# Designing a nanobody against a DUF3658 protein

The surface this nanobody covers is built mainly from helices and the loops beside them. One side is acidic, the other carries basic side chains, and several leucines offer nonpolar footing between them. It belongs to a DUF3658 domain-containing protein from Gammaproteobacteria.

Target sequence: MDDEPKFDPPLTPEQQAQASALSDSELTEIDEAILRNTDTNWRKVARVVGSTMLNLEGKHKGLPDVFYAQRIKSLVKGGLLVSQGNLNRMRQSEVKRLKIENDKTS

Starting nanobody: QVQLQESGGGLVQAGGSLRLSCAASGNISGINNMGWYRQAPGKEREFVAGILITFTWYADSVKGRFTISRDNAKNTVYLQMNSLKPEDTAVYYCAAHNARTNTEYWGQGTQVTVSS

Predicted structure:
Amino acid sequence: MDDEPKFDPPLTPEQQAQASALSDSELTEIDEAILRNTDTNWRKVARVVGSTMLNLEGKHKGLPDVFYAQRIKSLVKGGLLVSQGNLNRMRQSEVKRLKIENDKTS
Amino acid sequence: QVQLQESGGGLVQAGGSLRLSCAASGNISGINNMGWYRQAPGKEREFVAGILITFTWYADSVKGRFTISRDNAKNTVYLQMNSLKPEDTAVYYCAAHNARTNTEYWGQGTQVTVSS
């Protein structure tokens, strides 16, 4: 029996279709909402996701928490967040705003 | 494919200013964030500044001296660098992220050299 939970699940086809239908402005609004729910100190990804979904007040009903976790991975890849832990497991990873040091050692 | 072209680098004395530009071309649908990174010789690449619509983000080492801005009509991002210091010497890279495909794009870099 695994002691650690599995990776965050992928989007279902219906969820992926909804995500793909977002306009560029809607997607950017979601990313900005995520950033507003981050801190300069480390914060659990699952907490950022939950706060973001609450702040959006069901605006994107049907998009699951893992969609927002995927957006966080995109923001880390884009350099707007830094991370530690395994981003494929939102309860096992943290992010913060501002990259004060170099990226994680390669 | 998306291409990013940086310009505006060069040699400048300490205390001086430079403005970097990064023009995005190609299939830019879905590009929602852009930013600047830099890499000095022998060091890891580091984040400098990023921008979404109006949300901007800076590394502590440049806050108050550098300003990122975006002209969406031209698909161009700028980095205004003021009060330059020798430690700002680096190759500056523009980066863009396609929010739909989760694809990252990088420019070829532009050299900024700050002499004392």

All structures and outcomes here are computed predictions, untested in the laboratory. Residues are numbered sequentially along each chain, rather than by an antibody scheme. Each variant is made from, and compared with, the best design so far, called the template.

1. What do F55G/H97I do to the starting design? The variant ranks worse. In the template, CDR2's Phe55 rests against target Glu32 and Leu35, and CDR3's His97 hydrogen-bonds to target Ser74. The changes remove an aromatic ring and a polar side chain, but the variant cannot be placed reliably, and neither loss can be singled out.

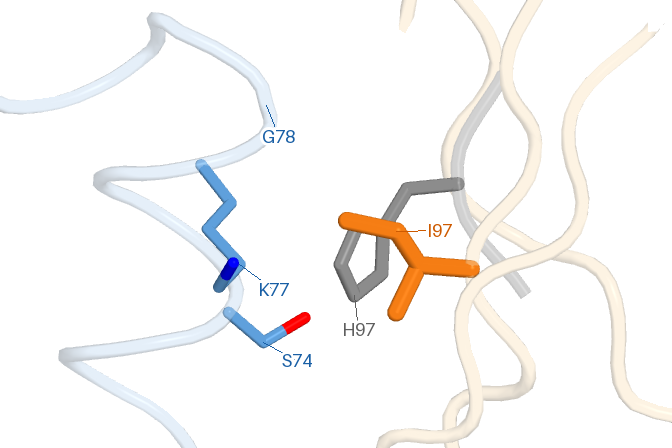
H97I beside target Ser74, Lys77 and Gly78, with the old side chain in gray, the new one in orange and target residues in blue. Each close-up shows one of several predicted models, with close polar atoms joined by dashes; a bond that most other predictions lack is treated as absent in the text.

2. How does R100K fare in CDR3? Predicted affinity decreases. The binder's Arg100 forms a salt bridge with target Asp24 and hydrogen-bonds to the target backbone at Ser20 and Leu22. Lysine keeps the charge but lacks arginine's broad fan of hydrogen-bond donors. That may be the cost, though the new pose is too uncertain to tell.

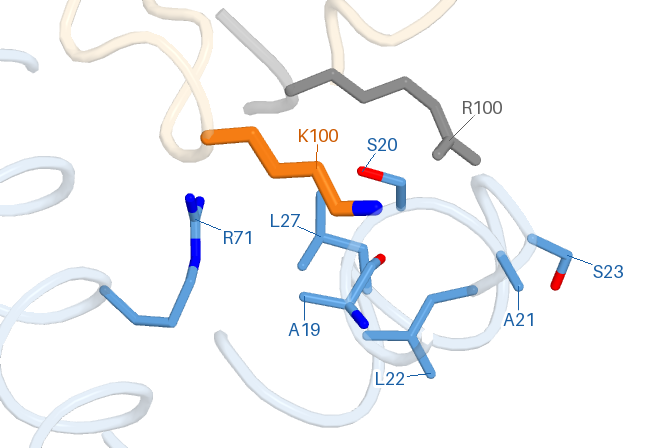
R100K near target Ser20, Leu22 and Leu27, with the variant laid onto the earlier design's pose.

3. What happens next door with A99V? This variant scores far above the starting design and becomes the template. Like alanine, Val99 touches target Leu27 and makes a backbone hydrogen bond to target Arg71, but it also reaches target Asp24. The pose shifts, bringing binder Asn32 against target Thr28 and binder Ile53 against target Glu29 and Glu32. Valine's extra methyl groups probably fill spare room along the helix.

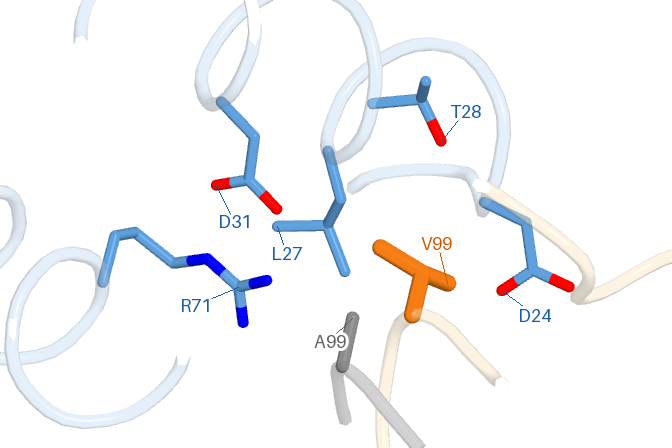
A99V among target Asp24, Leu27 and Arg71.

4. Where do I53L/Y58H/V99N leave the design? It ranks far worse, with no dependable pose. In the template, Ile53 lies along target Thr28, Glu29 and Glu32, while Tyr58 only grazes target Ile100. Putting a polar amide where Val99 meets target Leu27 is a plausible cause, but the CDR2 changes may contribute.

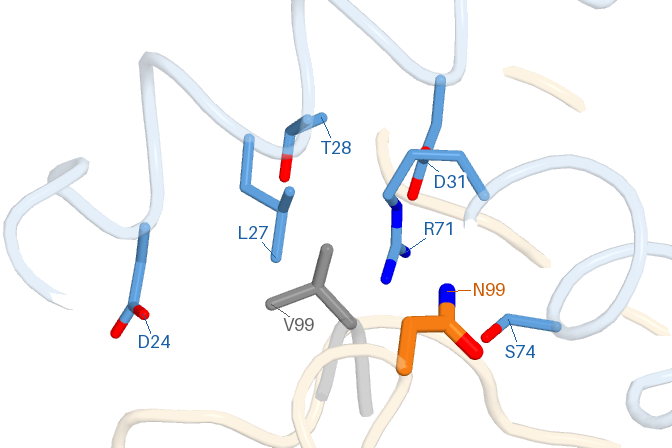
V99N with target Asp24, Leu27 and Arg71 nearby.

5. What does R100K do with Val99 in place? The result is far inferior by the score. Here the binder's Arg100 pairs with target Asp24, bonds to the backbone of target Leu22 and leans on target Leu27. The lysine variant again has no trustworthy pose, and the repeated result suggests that positive charge alone is not enough.

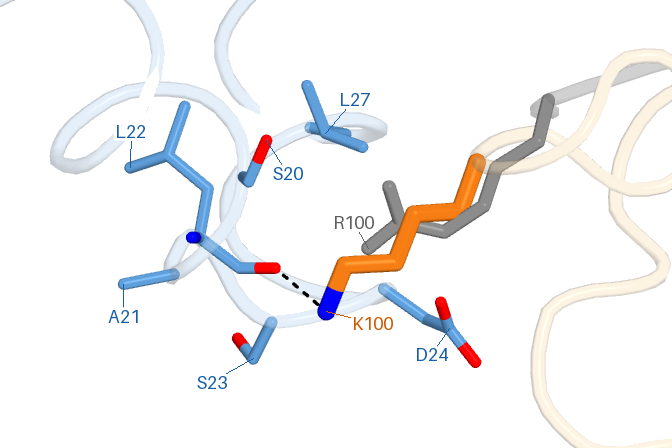
R100K beside target Leu22, Asp24 and Leu27.

6. How does N32V/Y58R/N102D compare? It scores below the template. Binder Arg58 gains a salt bridge to target Glu101, but Val32 only brushes target Thr28, where asparagine sits snugly. Binder Asp102 still hydrogen-bonds to target Ser74, yet loses asparagine's bond to that residue's backbone and its contact with target Gly78. The shifted pose also costs CDR2 hydrogen bonds to target Glu32 and Arg36, so the losses seem to outweigh the new charge pair.

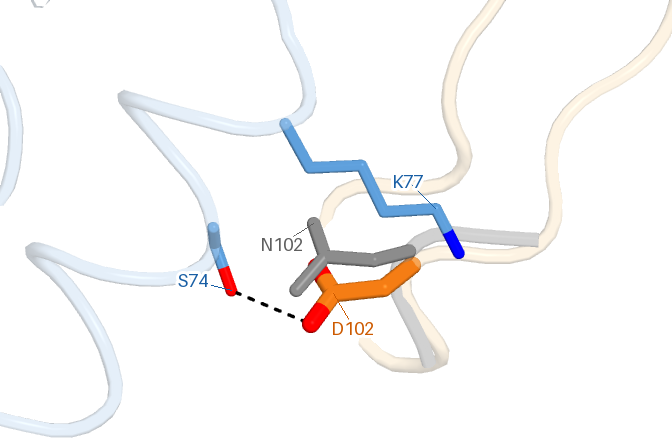
N102D near target Ser74 and Lys77, with the old binder laid onto the new pose.

7. What is the effect of N102S alone? Predicted affinity decreases sharply. Binder Ser102 keeps a hydrogen bond to target Ser74 but gives up asparagine's contacts with the Ser74 backbone and target Gly78, and the pose moves. In this template, the shorter side chain apparently cannot stand in for the amide.

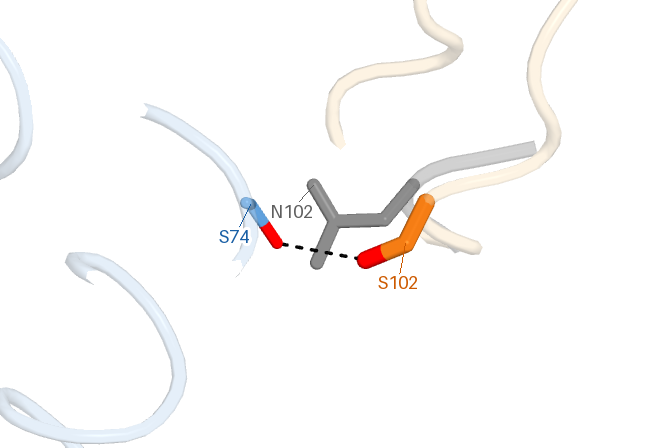
N102S and target Ser74, with the old binder laid onto the new pose.

8. And the pair W57S/N102S? It ranks worse than the template. Binder Trp57 spans target Leu35 and Leu80, whereas Ser57 reaches only Leu80. Binder Ser102 now merely skims target Ser74 and Lys77. As the nanobody shifts, its Asn33 meets target Gly78 and its Phe47 meets target Gly79, evidently without making up the difference.

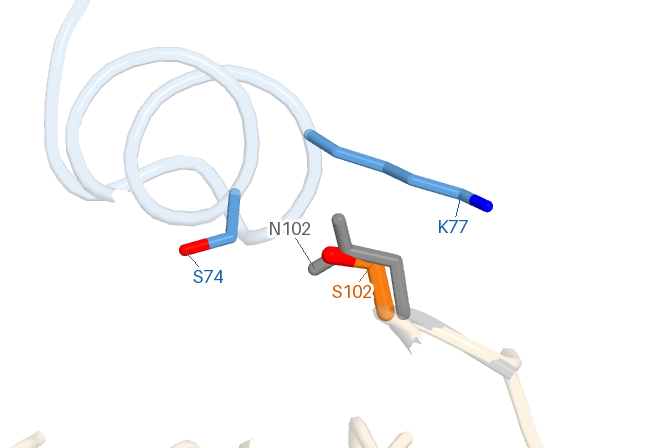
N102S near target Ser74 and Lys77, with the old binder laid onto the new pose.

9. What does H97I do by itself? The variant scores far below the template. Isoleucine still sits against target Gly78, but its side chain cannot make histidine's hydrogen bond to the backbone there. The pose shifts, and binder Asn102 loses its bond to the target Ser74 backbone. Histidine's flat, polar ring may suit the exposed backbone at this helix end better than a branched hydrocarbon does.

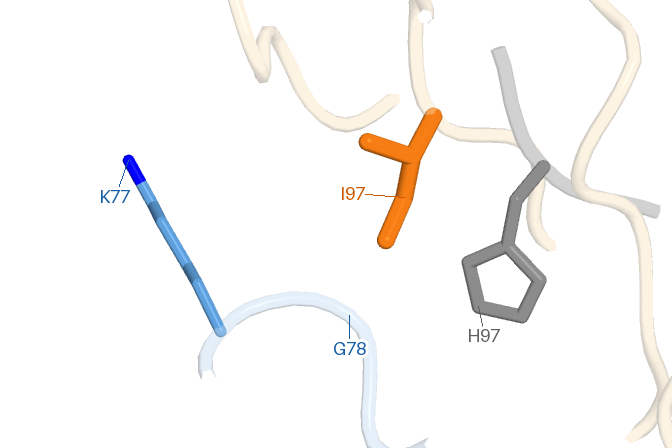
H97I next to target Lys77 and Gly78.

10. How does the design respond to G30S/N33I/W57S? Predicted affinity increases, and all three changes enter the template. Where binder Asn33 touches only target Leu80, Ile33 also reaches Leu75 and Gly78, a good match for a nonpolar side chain. Binder Ser57 gives up target Leu35 but hydrogen-bonds to the backbone of target Gly79, and framework Phe47 settles against that glycine in the shifted pose. Binder position 30 hardly touches target Asp24 before or after. Ile33 is a likely contributor, though no variant isolates it.

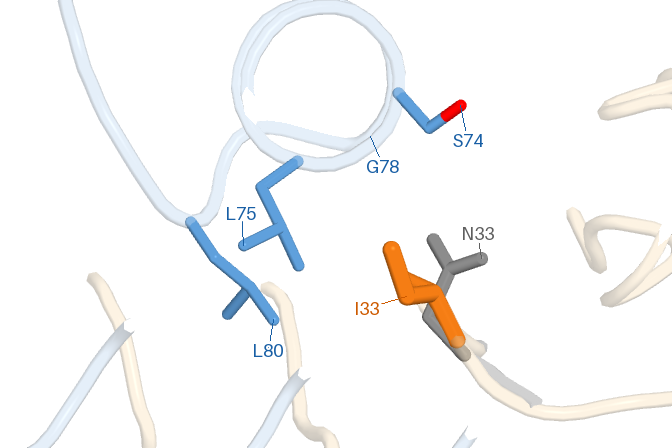
N33I among target Leu75, Gly78 and Leu80, with the old binder laid onto the new pose.

11. What comes of S57T/V99R/N102K? The variant is far inferior by the score, and its pose is unresolved. In the template, Val99 and Asn102 make backbone hydrogen bonds to target Arg71 and Lys77, respectively. Long, positive side chains could bring both crowding and repulsion there, while threonine might disturb the fit of binder Ser57 at target Gly79. These effects cannot be separated.

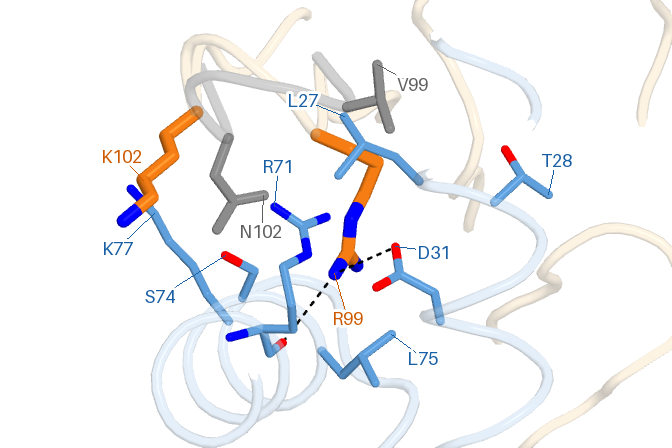
V99R/N102K near target Leu27, Arg71, Ser74 and Lys77.

12. Where does I53S/N102S land? It ranks better and becomes the template. Binder Ser53 gives up isoleucine's contact with target Thr28 and hydrogen-bonds to target Glu32 through its side chain instead of its backbone. A hydroxyl is a natural partner for that carboxylate, although neighboring CDR2 residues lose some contacts. Binder Ser102 keeps the backbone bond to target Lys77. Asn102 already lacks its earlier hydrogen bonds to target Ser74 in the preceding template, which may explain why serine is now tolerated.

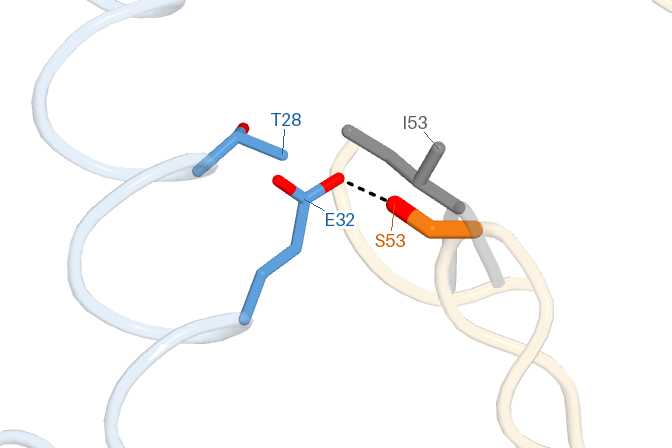
I53S beside target Thr28 and Glu32.

13. What does an aromatic ring do in V99Y? Predicted affinity decreases greatly. Binder Tyr99 retains valine's contacts with target Asp24, Leu27 and Arg71, and even adds a hydrogen bond to Asp24. The contacts do not explain the drop, though the ring may be too bulky to sit comfortably.

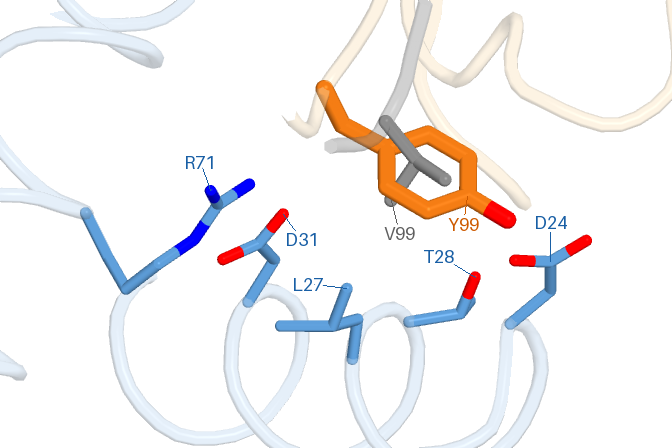
V99Y among target Asp24, Leu27 and Arg71.

14. How does T56K affect the design? It ranks about the same, and the template keeps threonine. Binder Thr56 has only glancing contact with target Leu80, Ile100 and Glu101, and lysine just brushes Ile100. This position seems too peripheral for the added charge to matter.

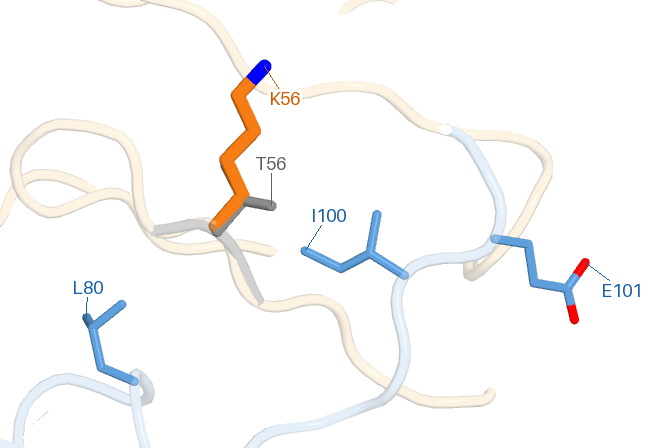
T56K near target Leu80, Ile100 and Glu101.

15. What about L52W/E104D? The pair scores below the template. Binder Trp52 extends leucine's footprint on target Leu35 and Leu80 to Thr28, Asp31 and Glu32, and binder Asp104 turns a simple contact with target Lys77 into a salt bridge. However, binder Asn32 loses its hydrogen bond to target Asp31, Ile33 leaves target Leu75, and Phe55 leaves target Arg36. The large ring may gain its contacts at its neighbors' expense, but either change could be responsible.

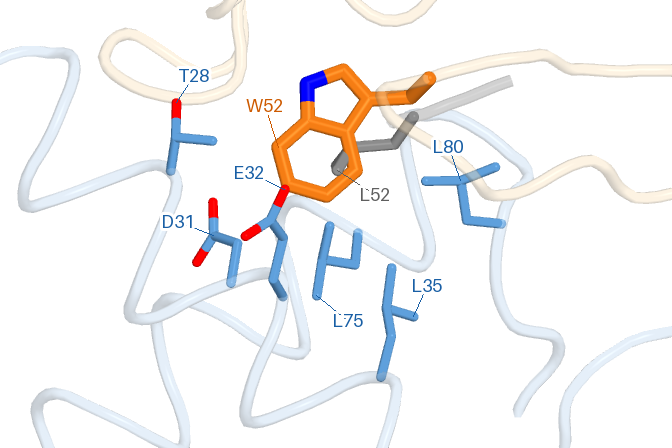
L52W surrounded by target Thr28, Asp31, Glu32, Leu35 and Leu80.

16. How does I33A/V99L fare? It ranks far worse. Binder Ala33 loses target Leu75 and scarcely reaches Gly78 and Leu80, while binder Leu99 keeps the same partners as valine. The contacts point to the vacated nonpolar patch, although leucine's different shape may also carry a cost.

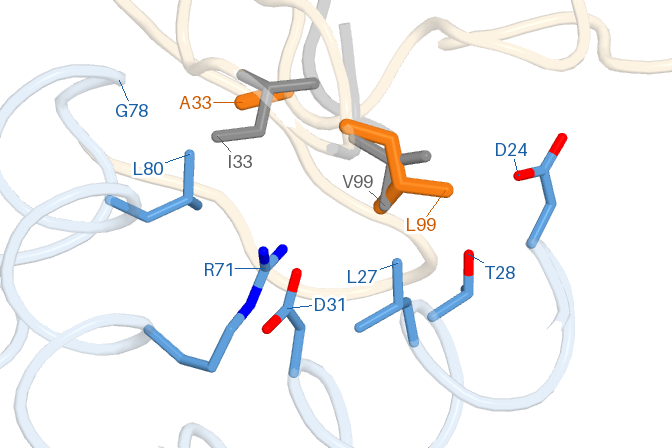
I33A/V99L with target Asp24, Leu27, Arg71, Gly78 and Leu80.

The best design overall is variant 12, which carries G30S/N33I/I53S/W57S/A99V/N102S. It ranks far better than the starting nanobody, and its interface is predicted with confidence.

Final sequence: QVQLQESGGGLVQAGGSLRLSCAASGNISSINIMGWYRQAPGKEREFVAGILSTFTSYADSVKGRFTISRDNAKNTVYLQMNSLKPEDTAVYYCAAHNVRTSTEYWGQGTQVTVSS

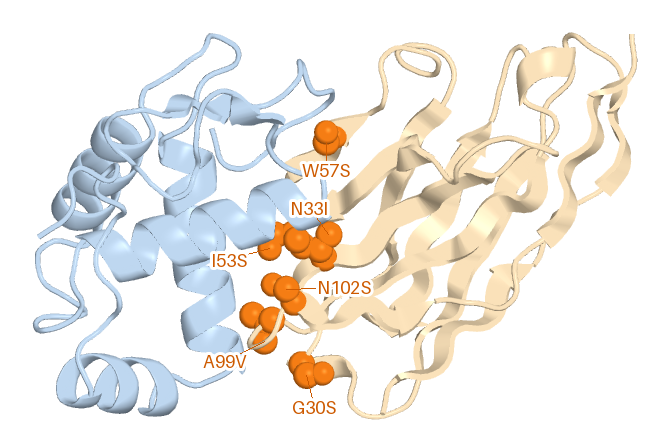
The final complex, with the target in pale blue, the binder in pale orange and side chains that differ from the start as orange spheres.

Against this target, the predictions favor a compact nonpolar side chain at binder position 99, beside target Asp24 and Leu27, where valine outranks both alanine and tyrosine. They favor arginine at 100, to engage target Asp24 and the nearby backbone together, and histidine at 97, beside target Gly78. Binder Ile33, Leu52 and Phe55 cover the target's Leu35, Leu75 and Leu80. Around them, small polar side chains supply hydrogen bonds: Asn32 to target Asp31, Ser53 to target Glu32 and Ser57 to the target Gly79 backbone. Support for these CDR1 and CDR2 residues comes only from combined changes.

The clearest things to avoid in the binder are lysine at 100, isoleucine at 97 and tyrosine at 99. Asparagine, arginine or leucine at 99, alanine at 33 and tryptophan at 52 are also suspect, while serine at 102 appears to depend on its surroundings. Overall, the predictions favor side chains that fit the space and preserve their neighbors' key contacts, and an extra salt bridge or hydrogen bond is no guarantee of a better rank.